Engineer: The target is a three-helix bundle dimerization domain-containing protein from Rhodococcus: MTDNVPITARVPRRPPGEDEMLQIELVVARLVACFPAVASTDIDIAVRTAEKRFADAKIRAFVPLLIERAARRDLGDGFHAPRTERA

The starting nanobody, numbered sequentially along its chain, is: QVQLVESGGGLVQAGGSLRLSCAASGRTSGIVVMGWFRQAPGKERDIVAAIGLYTHMTYYADSVKGRFTISRDNAKNTVYLQMNSLKPEDTAVYYCNAITYDGGEGVLYDSWGQGTQVTVSS

Predicted structure:
């Protein structure tokens, strides 16, 4: 359980899988704020691309951090068209 | 400040279906996750399902997988829980939840609805 899950002292416990989802959503929210010239859908693609790299990681606690660092690097290096499957 | 209003609860026989709705209003632009929790008498409030607003990733408790589906209408800030194949053990008060991220302070907020009763009779 990460420190970012408890919002109030009385928030029900969140299972690790739901907590990871929340942490990944927060990564996207932070990147949207940091890269206002980049469309939010492209930020989502960068995060999902990074997520696939760590899909098989055994120690899950660091996965959101690693996703954020990889996505920031890609967005900071100049965004390039990712290989993505659209709708 | 986010206001959440649930609807759609009621009494249904085992094997039946219900669809819950949760409408969000107020300062909704910061919401990052919406979901449903439930609380049966004498038990703690437990997660049922959640959906991420940016990624559209979903989470389901093991006890409801394959039977319940969470979805969202972005245009209306409304989340739905389609509940199929209901069992007596699904009887509970169902609460809508929203998590809001305030990027200015780096703070997360929990918002809860008032709850809607779901009763599944055998």
């Amino acid at each position: 359980m990460t420190d970012n899950v408890p919002i109030t002292a009385r928030v029900p416990r969140r299972p690790p899988g739901e907590d990871e989802m929340l942490q990944i959503e927060l990564v996207v929210a932070r990147l949207v704020a940091c890269f206002p010239a980049v469309a939010s859908t492209d930020i989502d693609i960068a995060v999902r691309t990074a997520e696939k790299r760590f899909a098989d990681a055994k120690i899950r606690a660091f996965v959101p951090l690693l996703i954020e660092r990889a996505a920031r690097r890609d967005l900071g290096d100049g965004f390039h068209a990712p290989r993505t499957e659209r709708a | 400040q986010v206001q959440l209003v649930e609807s759609g609860g009621g009494l249904v026989q085992a094997g039946g279906s219900l669809r819950l709705s949760c409408a969000a209003s107020g300062r909704t632009s910061g919401i990052v996750v919406m979901g449903w929790f439930r609380q049966a008498p004498g038990k703690e409030r437990d997660i049922v399902a959640a959906i991420g607003l940016y990624t559209h990733m979903t989470y389901y408790a093991d006890s409801v997988k394959g039977r319940f589906t969470i979805s969202r209408d972005n245009a209306k800030n409304t989340v739905y829980l389609q509940m199929n194949s209901l069992k007596p053990e699904d009887t509970a008060v169902y609460y809508c939840n929203a998590i809001t991220y305030d990027g200015g302070e780096g703070v997360l907020y929990d918002s809860w609805g008032q709850g809607t009763q779901v009763t599944v009779s055998s």

Analyst: Every structure and every gain, loss or tie here is computed rather than measured.

Engineer: What does T55L do in the binder's CDR2?

Analyst: It ranks higher and becomes the baseline. Threonine's side-chain hydrogen bond to target E25 goes, but the backbone bonds to E25 and R48 remain. Leucine extends the packing to target V28, D44 and R48, which probably outweighs that loss.

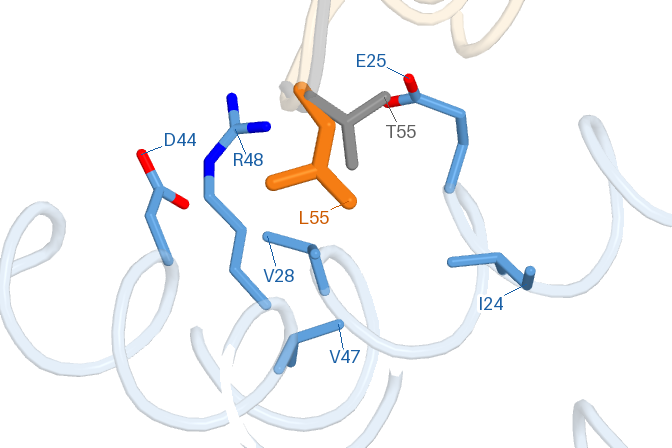
T55L beside target E25, V28, D44 and R48, with the old side chain gray, the new one orange and the target blue. Here and below, any dashes link polar atoms that lie close in one sampled model; a bond that most other predictions lack is treated as absent in the text.

Engineer: And V33L/G52V/L53I, across CDR1 and CDR2?

Analyst: Predicted binding is far weaker, with no reliable pose. In the baseline, binder V33 rests against target M21 and L22, G52 grazes M21 and E25, and L53 grazes E25. Added bulk may crowd this patch, but no single change can be blamed.

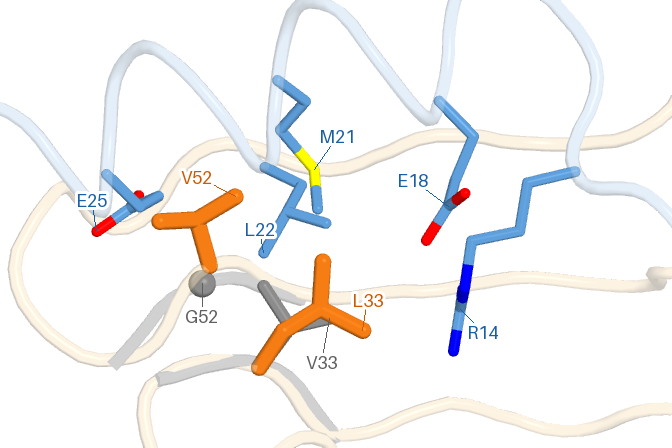
V33L and G52V on the baseline's pose, near target M21, L22 and E25.

Engineer: What about Y54L in CDR2?

Analyst: It ranks lower. Leucine still meets target V28 and A29 and keeps the backbone bond to E25, but binder H56 and M57 lose theirs. The aromatic ring may help seat the loop.

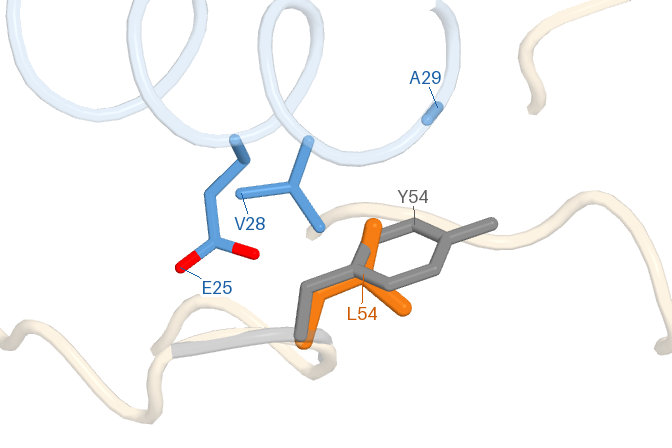
Y54L with target E25, V28 and A29.

Engineer: How does V32S fare in CDR1?

Analyst: The calculation disfavors it. Valine packs against target E25 and L26, whereas serine only brushes them, and binder Y101 also loses L26. A small polar group seems a poor cover for that leucine.

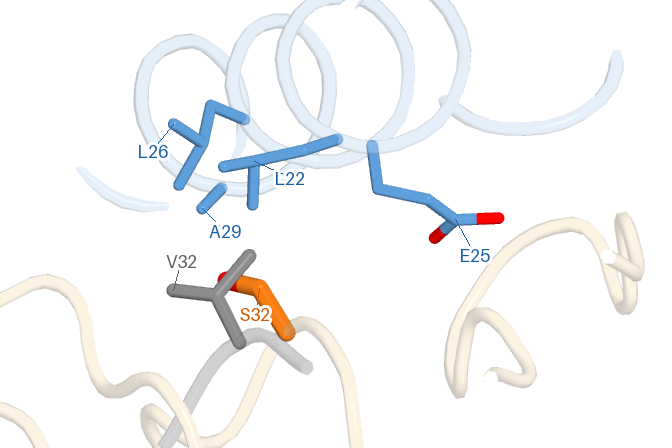
V32S near target E25, L26 and A29.

Engineer: Suppose CDR2 takes G52T.

Analyst: That variant is less likely to bind, by the model. Threonine gains packing on target M21 and E25 and a hydrogen bond to E25. However, binder V33 loses M21, while V32 and L55 lose packing on E25, suggesting that a side chain here displaces its neighbors.

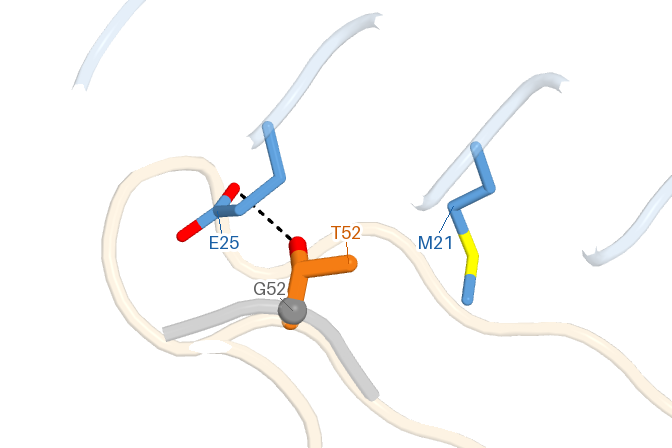
G52T facing target M21 and E25.

Engineer: Back in CDR1, what about V32Q?

Analyst: It ranks far lower, and the model cannot place the binder with confidence. Glutamine is longer and more polar than valine, plausibly a poor match for the spot against target E25 and L26.

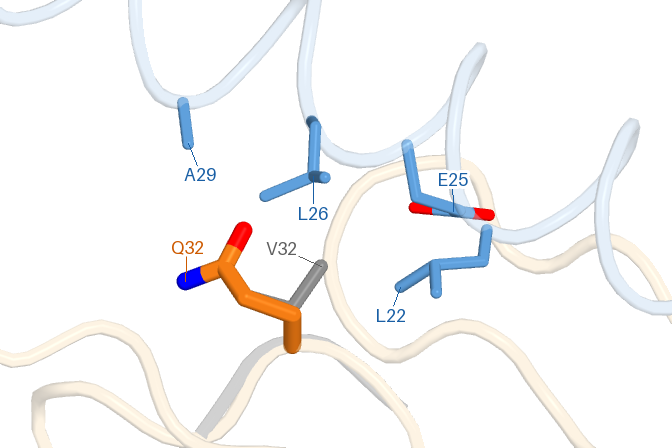
V32Q overlaid on the baseline's pose, near target E25 and L26.

Engineer: What happens with H56D in CDR2?

Analyst: The calculation strongly disfavors it and finds no dependable pose. Histidine's backbone hydrogen-bonds to target E25, so aspartate would put a negative charge near that glutamate. Repulsion is a possible explanation.

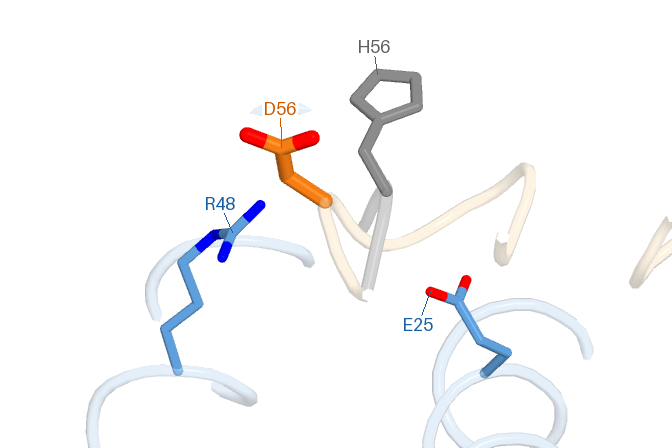
H56D placed on the baseline's pose, with target E25 and R48.

Engineer: And N97L in CDR3?

Analyst: Predicted binding is much weaker, and the pose is uncertain. Asparagine hydrogen-bonds to R14 in a target loop. Leucine's side chain cannot, so it probably removes an important polar anchor.

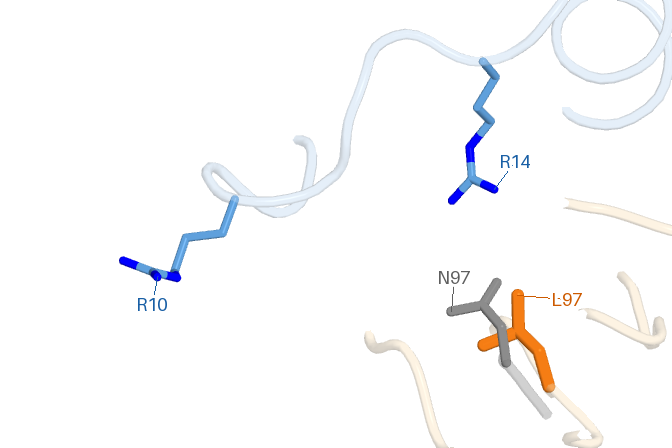
N97L with target R10 and R14.

Engineer: How about V32A/Y59K/I99V, one change in each CDR?

Analyst: It ranks far lower, and the binder shifts. Alanine barely reaches target E25 and L26. Lysine trades tyrosine's packing on target P15, G17 and E18 for a salt bridge with D19, while valine gives up isoleucine's contacts with I7, R14 and L22. The combined packing loss is the likely cost.

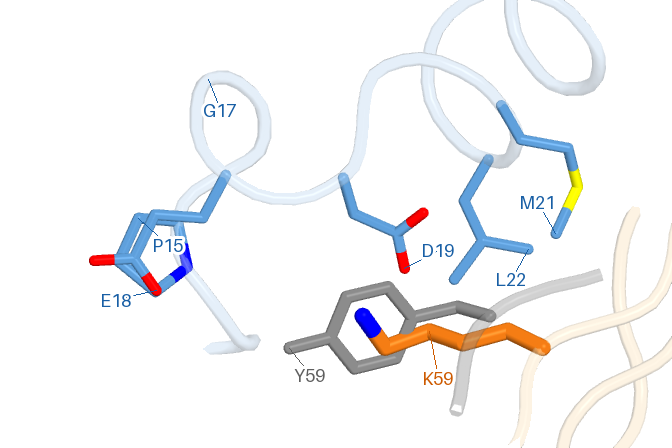
Y59K near target P15, G17, E18 and D19.

Engineer: What comes of V33M in CDR1 with G103P/L108I in CDR3?

Analyst: Predicted binding is stronger, so all three enter the baseline. Methionine keeps target M21 and L22 and adds E18. Proline packs against target A33, where glycine had no lasting contact, and may stiffen the loop. Isoleucine retains target L26 but loses leucine's packing and backbone bond with I7. The credit cannot be divided among them.

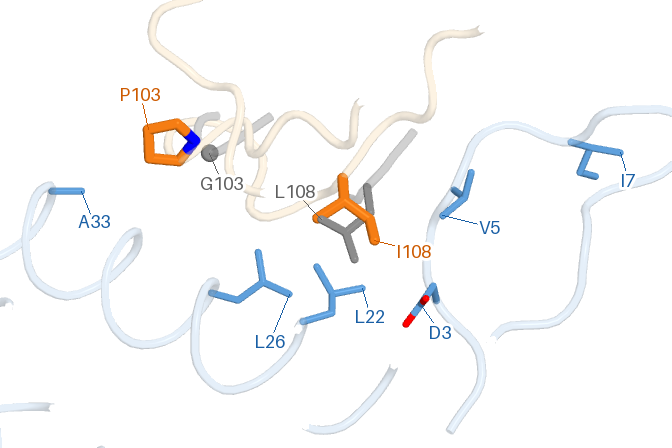
L108I and G103P with target I7, L26 and A33.

Engineer: Next is V32L in CDR1 with V107P/D110S in CDR3.

Analyst: By the model, this variant is less likely to bind. Leucine meets target L26 just as valine does. Proline loses valine's contact with target N4, and serine forfeits aspartate's salt bridge to R14. That lost charge pair is a plausible cause, though it is not isolated.

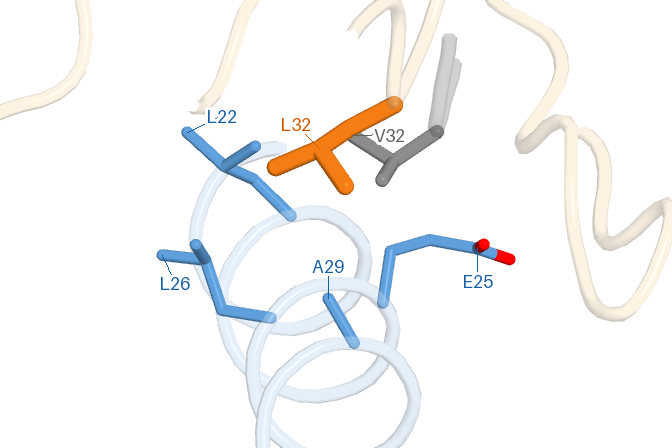
V32L beside target L22, E25, L26 and A29.

Engineer: What does I99V do alone in CDR3?

Analyst: It ranks about the same, and the baseline keeps isoleucine. The shorter valine loses target R14 but holds L22, which seems sufficient here. That hints that the other changes mattered more in V32A/Y59K/I99V, although the baseline was different.

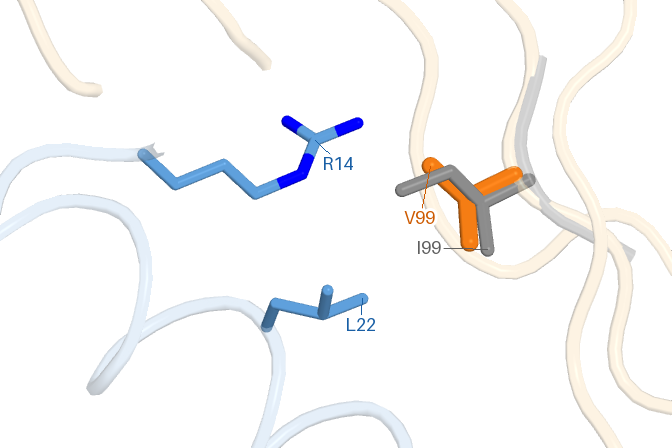
I99V with target R14 and L22.

Engineer: And Y101L, in the same loop?

Analyst: The calculation disfavors it. Tyrosine spans L26, A29 and R30 along a target helix, while leucine reaches only L26. The ring's breadth appears to matter.

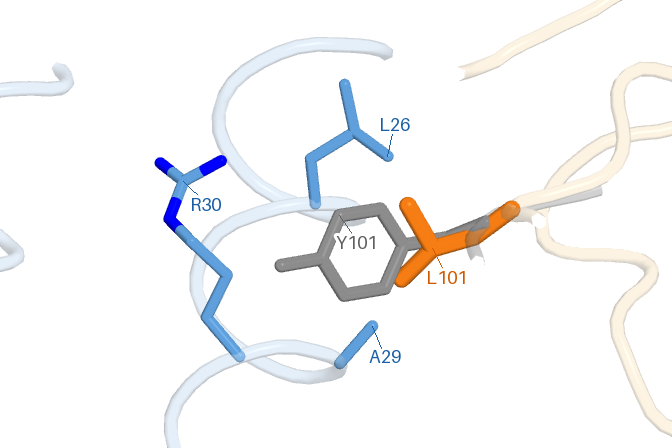
Y101L alongside target L26, A29 and R30.

Engineer: How does Y54F compare in CDR2?

Analyst: Predicted binding is essentially unchanged, so tyrosine stays. Phenylalanine preserves the packing on target V28 and A29 and the backbone bond to E25. Together with Y54L, this suggests that the ring counts and the hydroxyl is dispensable.

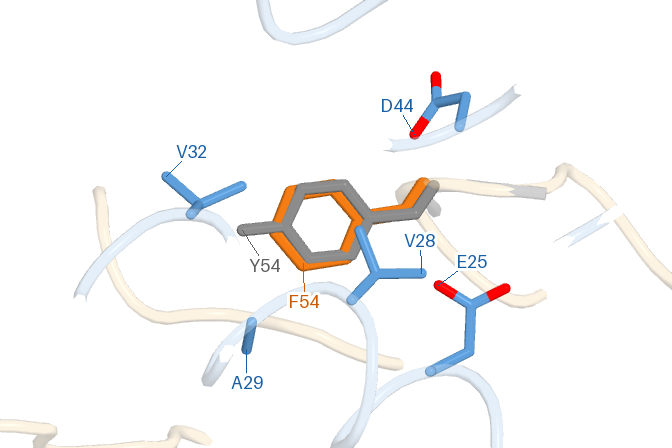
Y54F with target E25, V28 and A29.

Engineer: What about L55M/Y59R in CDR2 with Y109M in CDR3?

Analyst: The variant ranks roughly level and is not carried forward. Methionine 55 keeps both backbone bonds and swaps target D44 for V47. Arginine retains target M21 but loses P15, G17 and E18, and binder position 109 has no steady contact either way. Binder Y101 gains a hydrogen bond to target R30, so gains and losses may cancel.

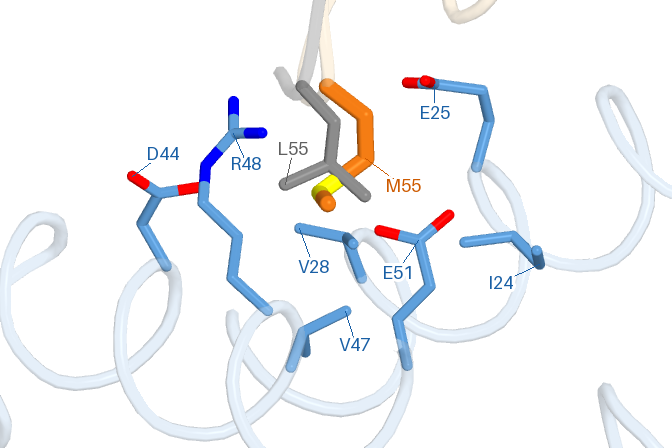
L55M among target E25, V28, D44, V47 and R48.

Engineer: And M57S in CDR2?

Analyst: It ranks higher and becomes the baseline. Methionine packs against target M21, I24 and E25, while serine keeps only M21. Binder L53 gains a backbone bond to target E25, and binder M33 loses E18. A smaller residue might let the loop settle, but the contacts do not clearly explain the gain.

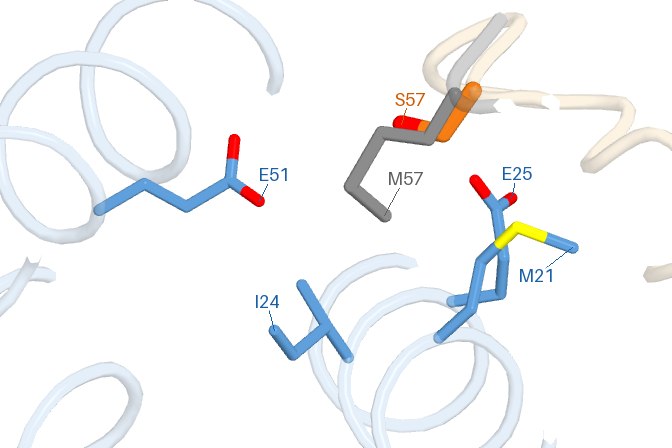
M57S near target M21, I24 and E25.

Engineer: Which design is best overall?

Analyst: The one carrying V33M/T55L/M57S/G103P/L108I, which ranks far higher than the start and has a confidently predicted interface: QVQLVESGGGLVQAGGSLRLSCAASGRTSGIVMMGWFRQAPGKERDIVAAIGLYLHSTYYADSVKGRFTISRDNAKNTVYLQMNSLKPEDTAVYYCNAITYDPGEGVIYDSWGQGTQVTVSS

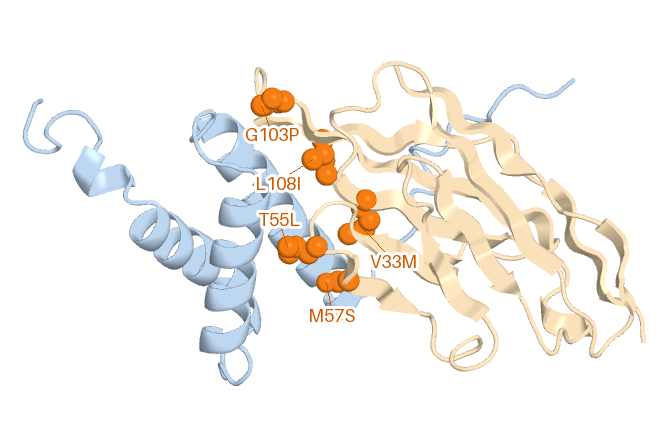
The final complex, with the target pale blue, the binder pale orange and the changed side chains as orange spheres.

Engineer: So what does this target want from a binder?

Analyst: The predictions favor largely nonpolar cover for its helical face from M21 to R30, with polar partners for E25 and R14. Target E25 takes backbone hydrogen bonds from binder residues 53 to 55, while target R14 pairs with binder N97 and D110. Framework residues F37, R45, I47 and W112 cover the target's loop prolines, P12 and P15, though they were never varied.

On the binder, the model prefers an aromatic ring at 54, tyrosine over leucine at 101, a longer hydrophobic side chain such as leucine at 55, glycine at 52 and serine over methionine at 57. Valine suits 32, and either isoleucine or valine serves at 99. M33, P103 and I108 are supported only as a group.

The calculations argue against polar residues at binder position 32, added bulk at 52, aspartate at 56 and removing the partners of target R14.